A protein surface that sets hydrophobic side chains among carboxylates poses a double problem: a partner must cover the former without stranding the latter away from water or a countercharge. A helical minibinder of 94 residues faced such a site on the DNA gyrase inhibitor from Bacillales. Every structure and every verdict on binding here came from computation, not experiment.

Target sequence: MKIKIENLPNYHIAYVRQVGPYGPQNAQTMGKLKNWAKDNNLLHEKAIILGIAQDHPDTTPPEKCRYDACLVISNNYEIDEAVSKSELPGGKYAIYKVKHTAEDIQQAWDEIFTELLNSGYQIDDRSIFERYSIELVEQDYCEICVPVK

Starting binder: SRRRRLQRKLRRIIRELLKDVLRQLKKDGASESIIDTRKKYRDATMEELRQGNERVAHTYLMGLFYHLRKFGASPEALEFVAEAMREAEEFLKQ

Predicted structure:
Amino acid sequence: MKIKIENLPNYHIAYVRQVGPYGPQNAQTMGKLKNWAKDNNLLHEKAIILGIAQDHPDTTPPEKCRYDACLVISNNYEIDEAVSKSELPGGKYAIYKVKHTAEDIQQAWDEIFTELLNSGYQIDDRSIFERYSIELVEQDYCEICVPVK
Amino acid sequence: SRRRRLQRKLRRIIRELLKDVLRQLKKDGASESIIDTRKKYRDATMEELRQGNERVAHTYLMGLFYHLRKFGASPEALEFVAEAMREAEEFLKQ
């Protein structure tokens, strides 16, 4: 279970935000993003989809939790009113490959910060996100990406 | 400055909460490895606060919360760290 270090470009993202309890609704929100991407001919085999839980469920009332389902887009892509646009800074990230199950994802979150801490990586002040490439998801994997200095 | 005063307040609060967590773990007989990991989280959190990196400090608190949950810490210990996380979150909203 190895951490891979990867330099990422700046990501320009189109996203759909869900406000409410994390869980089954996250899949509905991701479906809405994927339908938008499909309708705009953006859901190709090299598409990169991100999931960002903006709020921690143990410190935030469930009805206020924000989940962002994101598609990486080109920097000059013109979105419509169905989605919002933002940017995630690039640079060095620690990439943790994990089996795409709720249990294995939770276990990875339970362990990744301790592994980074004990390995001497310094976490950077940028967003942490889950990354889903079509190829990895078809193999039942996804990635947790933690920015490092 | 106002930011530095708020940072000192947050550091003081987090230090006291983590001190209480560590005392309870010692009473419960936690292994040296578990205690040492939690001390590393405390030190990393405090260093990031000293540097003004409040979001990174919050990330280390989140890691500490997950570690406490994984190793069966009491609901009280989890709540202490959750309160420190909430204080950091309120600071970041400003």

The first mutant combined Y41H, N53D and R69K. Binder Y41 had rested against target F113, T114 and L117, hydrogen-bonding to T114; N53 had grazed target K149, and R69 had formed salt bridges with target D58 and D110. The mutant ranked far lower and could not be placed reliably. A smaller, more polar ring may have covered the hydrophobic patch poorly, although no replacement was tested alone.

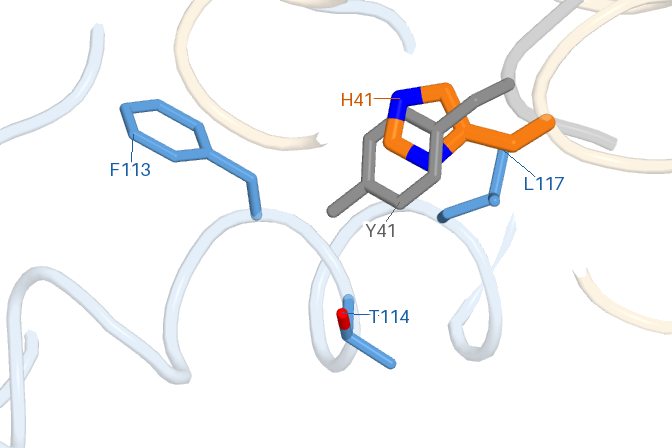
Y41H beside target F113, T114 and L117, with the old side chain gray, the new one orange and target residues blue. Only one of the repeated predictions is pictured each time, with dashes for its possible hydrogen bonds; the description keeps to bonds found in a majority of the models.

K40S, T59I and K70W came next. Binder K40 had touched target L117 and hydrogen-bonded to N118, binder T59 had lain against target F113 and I123, and K70 had paired with target E111. Computed binding went down sharply, leaving no dependable pose. Lost polar contacts or added bulk could have been responsible.

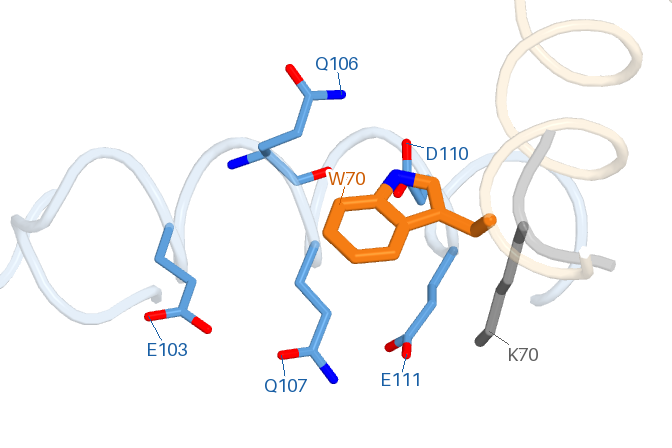
K70W, overlaid on the earlier pose, near target Q107, D110 and E111.

Another mutant carried Y66N, M85E and E89D. Binder Y66 had hydrogen-bonded to target H56 while contacting W109, D110 and F113; M85 had touched target H56 and T59, and E89 had hydrogen-bonded to that threonine. It was predicted to bind far worse. Its placement was uncertain, but trading an aromatic ring and a methionine for polar groups plausibly removed useful packing.

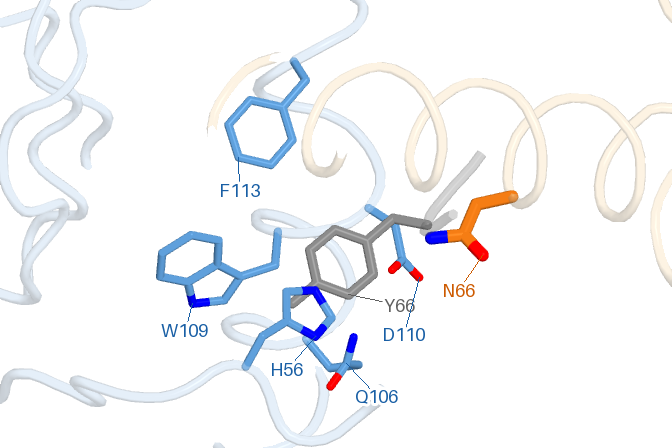
Y66N among target H56, W109, D110 and F113.

K40A, M62F and F65Y altered the lysine beside target L117 and N118, a methionine against target H56 and F113, and a ring against target H56 and D58. The result was far inferior by the score, with no trustworthy arrangement of the chains. Enlarging two neighbors on helix 3 may have crowded target H56, though the lysine's loss could also have mattered.

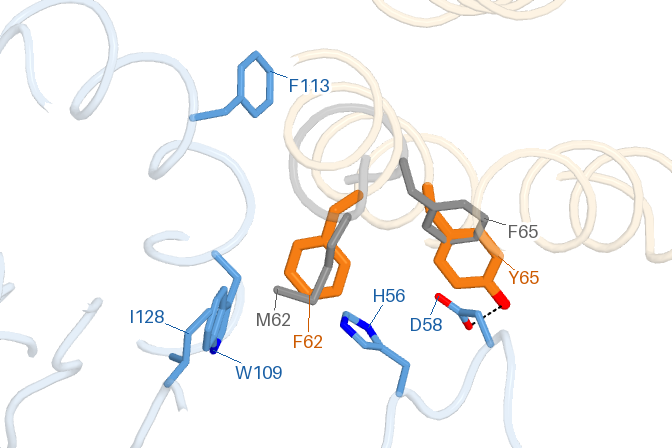
M62F and F65Y near target H56, D58 and F113.

The starting design then received A44V and R69K. Binder A44 had scarcely reached target L117, whereas R69 had bridged target D58 and D110. The modelled interface improved, and this mutant became the running best. V44 now packed against L117, while K69 only brushed D58 and binder Y41 lost its packing on target T114. Valine's extra nonpolar surface probably outweighed those losses.

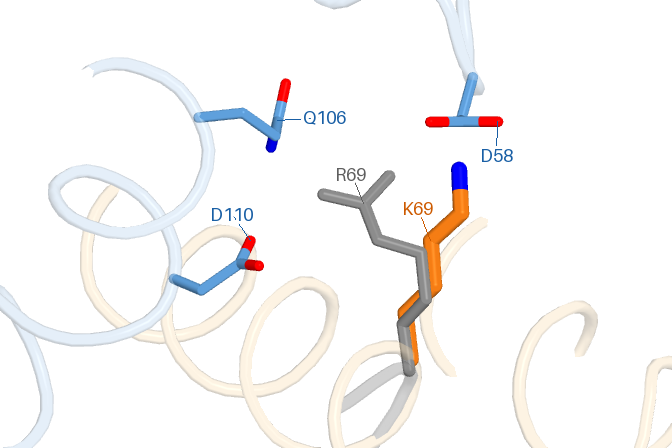
R69K beside target D58, Q106 and D110.

On that background, R55Y and Y60I replaced an arginine salt-bridged to target D125 and a tyrosine lying on target I123. The mutant ranked far lower, and its contacts could not be assigned. Tyrosine lacks arginine's charge and isoleucine lacks tyrosine's reach, so either might have loosened this end of helix 3.

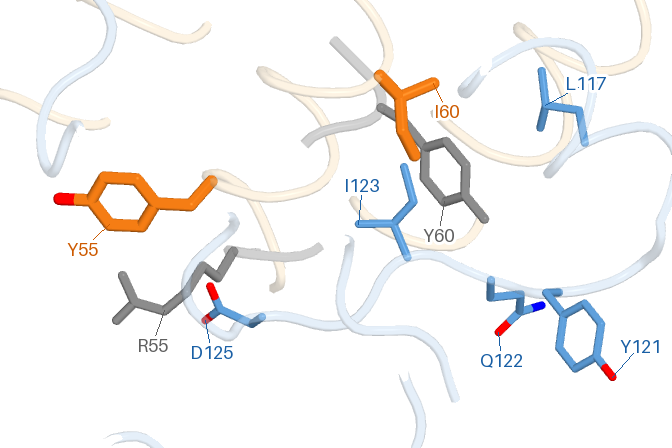
R55Y and Y60I near target L117, I123 and D125.

V44A, E48I and G63N were tried together. Binder V44 had contacted target L117, E48 had paired with target K149, and G63 had lightly touched target F113. Computed binding fell steeply, and no credible pose emerged. Since the starting design had docked with A44, the lost charge or a side chain intruding at the glycine seemed likelier to explain so large a fall.

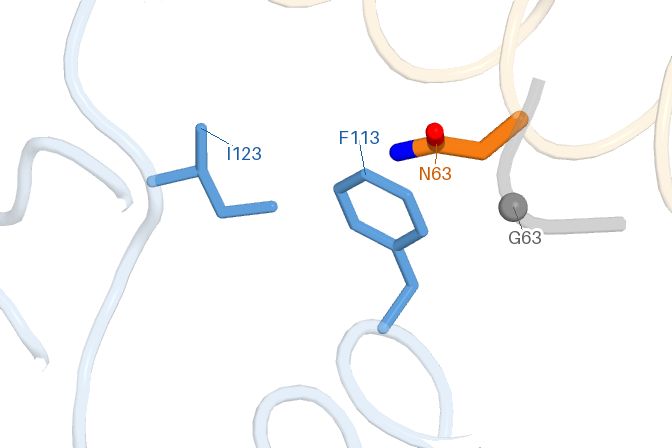
G63N, superimposed on the earlier pose, beside target F113 and I123.

R55H, A82K and E89Y changed the partner of target D125, an alanine skimming target D58 and T59, and the glutamate hydrogen-bonded to target T59. The rank was essentially unchanged, and the running best stood. H55 still packed on D125 without the salt bridge, while K82 and Y89 made only glancing contacts. Binder Y41 and H58 gained packing on target T114 and H56, respectively, and binder Y66 lost it on target W109. Gains and losses may have cancelled.

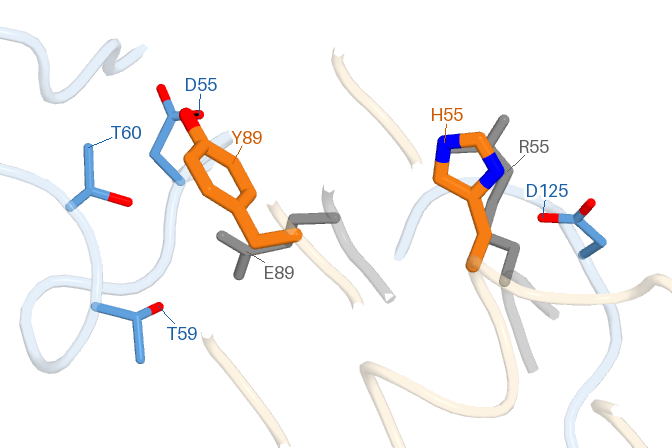
E89Y and R55H with target T59, T60 and D125.

The next mutant bore Y41F, A77V and A82I. Binder Y41 had hydrogen-bonded to target T114 and touched L117, A77 had made no lasting contact, and A82 had grazed target D58 and T59. It was predicted to bind better and became the running best. F41 spread across target F113, T114 and L117, and I82 packed on target D58. Nonpolar contact apparently made up for the hydroxyl's hydrogen bonds, though the credit could not be divided.

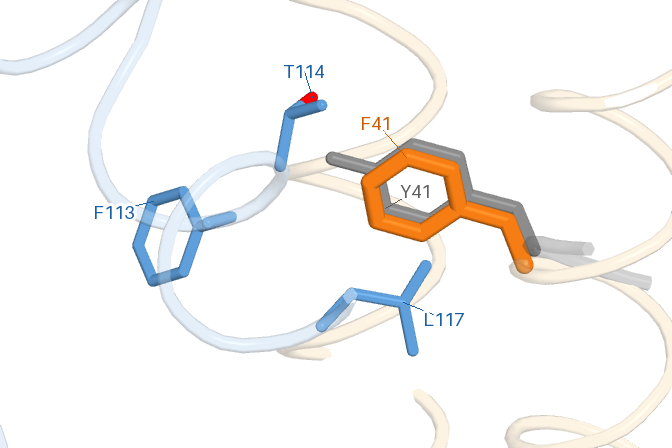
Y41F against target F113, T114 and L117.

Y60V and M62T shortened two binder side chains. Y60 had packed on target I123 and hydrogen-bonded to its backbone; M62 had spanned target H56 and F113. The modelled interface deteriorated greatly. V60 hardly reached target L117 and I123, and T62 retained only H56, suggesting that short, branched residues could not fill these spaces.

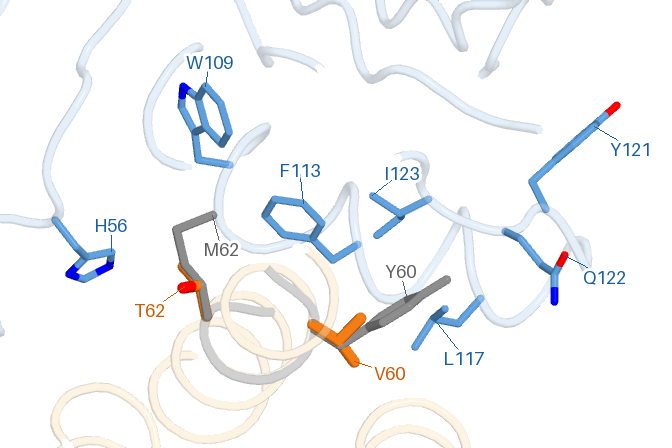
Y60V and M62T near target H56, F113, L117 and I123.

With E48F, M85V and E89D, the replacements fell on the salt bridge to target K149, the methionine against target H56 and T59, and the glutamate bonded to that threonine. This mutant was far inferior by the score and had no reliable pose. Position 89 had earlier tolerated tyrosine, which tentatively implicated the other two replacements.

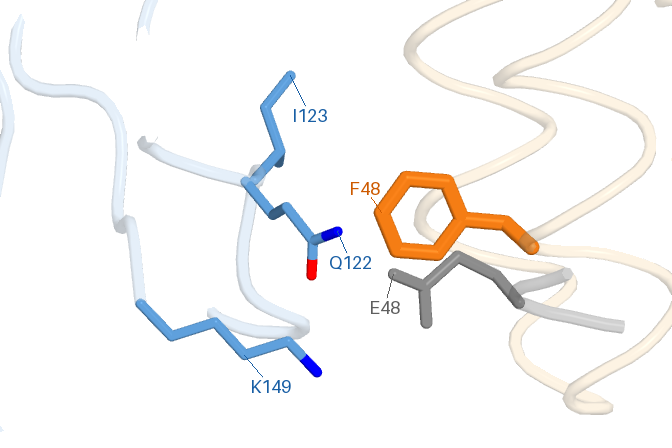
E48F beside target Q122, I123 and K149.

E48A, V56S and M85P revisited that salt bridge and methionine, together with a valine resting on target I123 and D125. Computed binding dropped a long way. S56 hydrogen-bonded to the target backbone from I123 to D125, but A48 had no steady partner and P85 kept only target T59. Despite some new contacts elsewhere, binder R55 lost its salt bridge, M62 left target F113, and F65 left target H56. Proline may have distorted helix 4, and the new hydrogen bonds seemingly could not compensate.

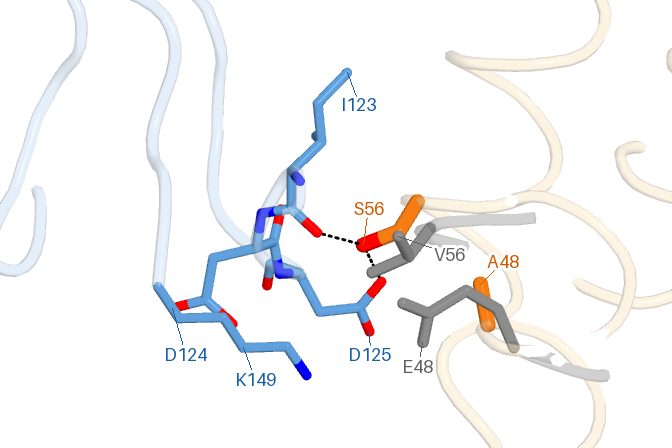
V56S and E48A with target I123, D124, D125 and K149.

F41N and G63E put polar groups where the binder's ring had covered target F113, T114 and L117 and its glycine had just met F113. The mutant ranked far lower, without a convincing pose. Uncovering the hydrophobic patch and pushing a carboxylate toward it were both probably costly.

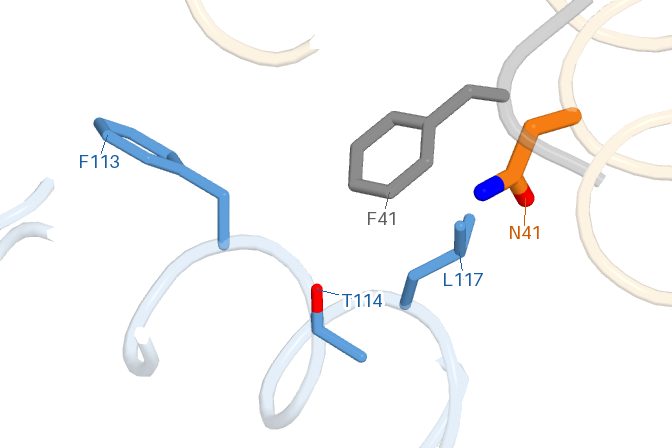
F41N, laid onto the earlier pose, beside target F113, T114 and L117.

H67A, K69R and K70A followed. Binder H67 had brushed target D110 and T114, K69 had no steady partner, and K70 had formed a salt bridge with target E111. The mutant was superior by the score and became the running best. R69 regained its salt bridge to target D110, A70 packed against the same aspartate, and A67 stayed marginal. Arginine's reach and the smaller neighbors may together have allowed a closer fit.

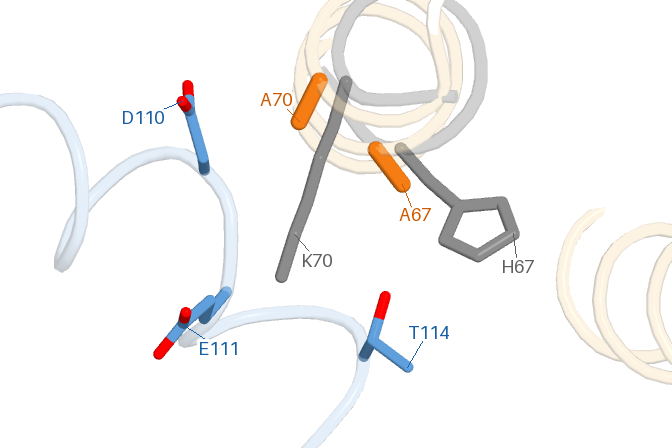
K70A and H67A near target D110, E111 and T114.

I13V and F80L trimmed two binder residues that had no persistent contact with the target. Computed binding held about level, and neither replacement was kept. The new residues also stayed out of the interface, and the fold presumably absorbed these conservative changes.

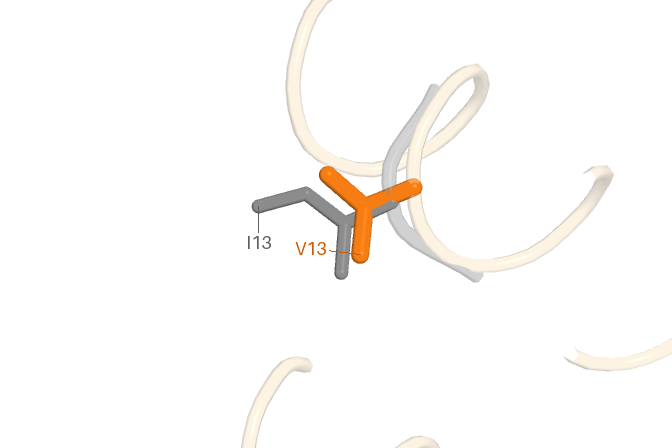
I13V, with no target residue close enough to be drawn.

The best design overall therefore carried Y41F, A44V, H67A, K70A, A77V and A82I, with arginine restored at position 69. It ranked far higher than the start, and its interface was predicted with confidence.

Final binder: SRRRRLQRKLRRIIRELLKDVLRQLKKDGASESIIDTRKKFRDVTMEELRQGNERVAHTYLMGLFYALRAFGASPEVLEFVIEAMREAEEFLKQ

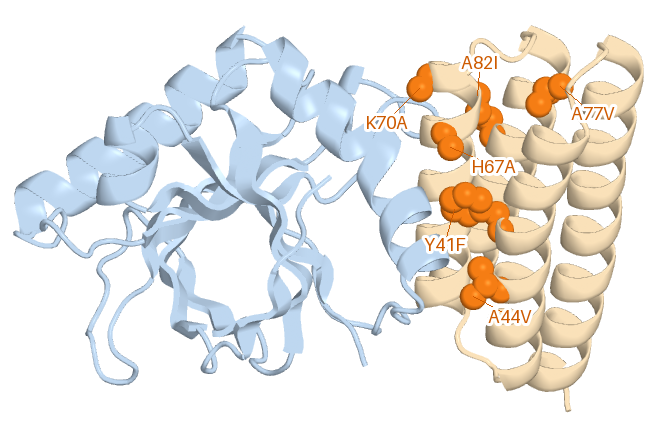
The final complex, with the target pale blue, the binder pale orange and side chains that differ from the start as orange spheres.

The predictions favored broad nonpolar coverage of target F113, L117 and I123. On the binder, that meant phenylalanine at 41, valines at 44 and 56, threonine at 59, and the reach of tyrosine at 60 and methionine at 62. Binder F65, Y66, I82 and M85 extended the packing to target W109 and the loop bearing H56, D58 and T59. Around this core, the favored design paired binder E48, R55 and R69 with target K149, D125 and D110, respectively, and had small residues at 63, 67 and 70. Not every salt bridge was needed, although every mutant lacking E48 ranked far lower.

Because replacements came in groups, the warnings remained inferences. The predictions disfavored polar substitutes for the rings at binder positions 41 and 66, shorter side chains at 60 and 62, polar bulk at 63, and loss of the methionine at 85. Extra hydrogen bonds did not appear to repay lost packing.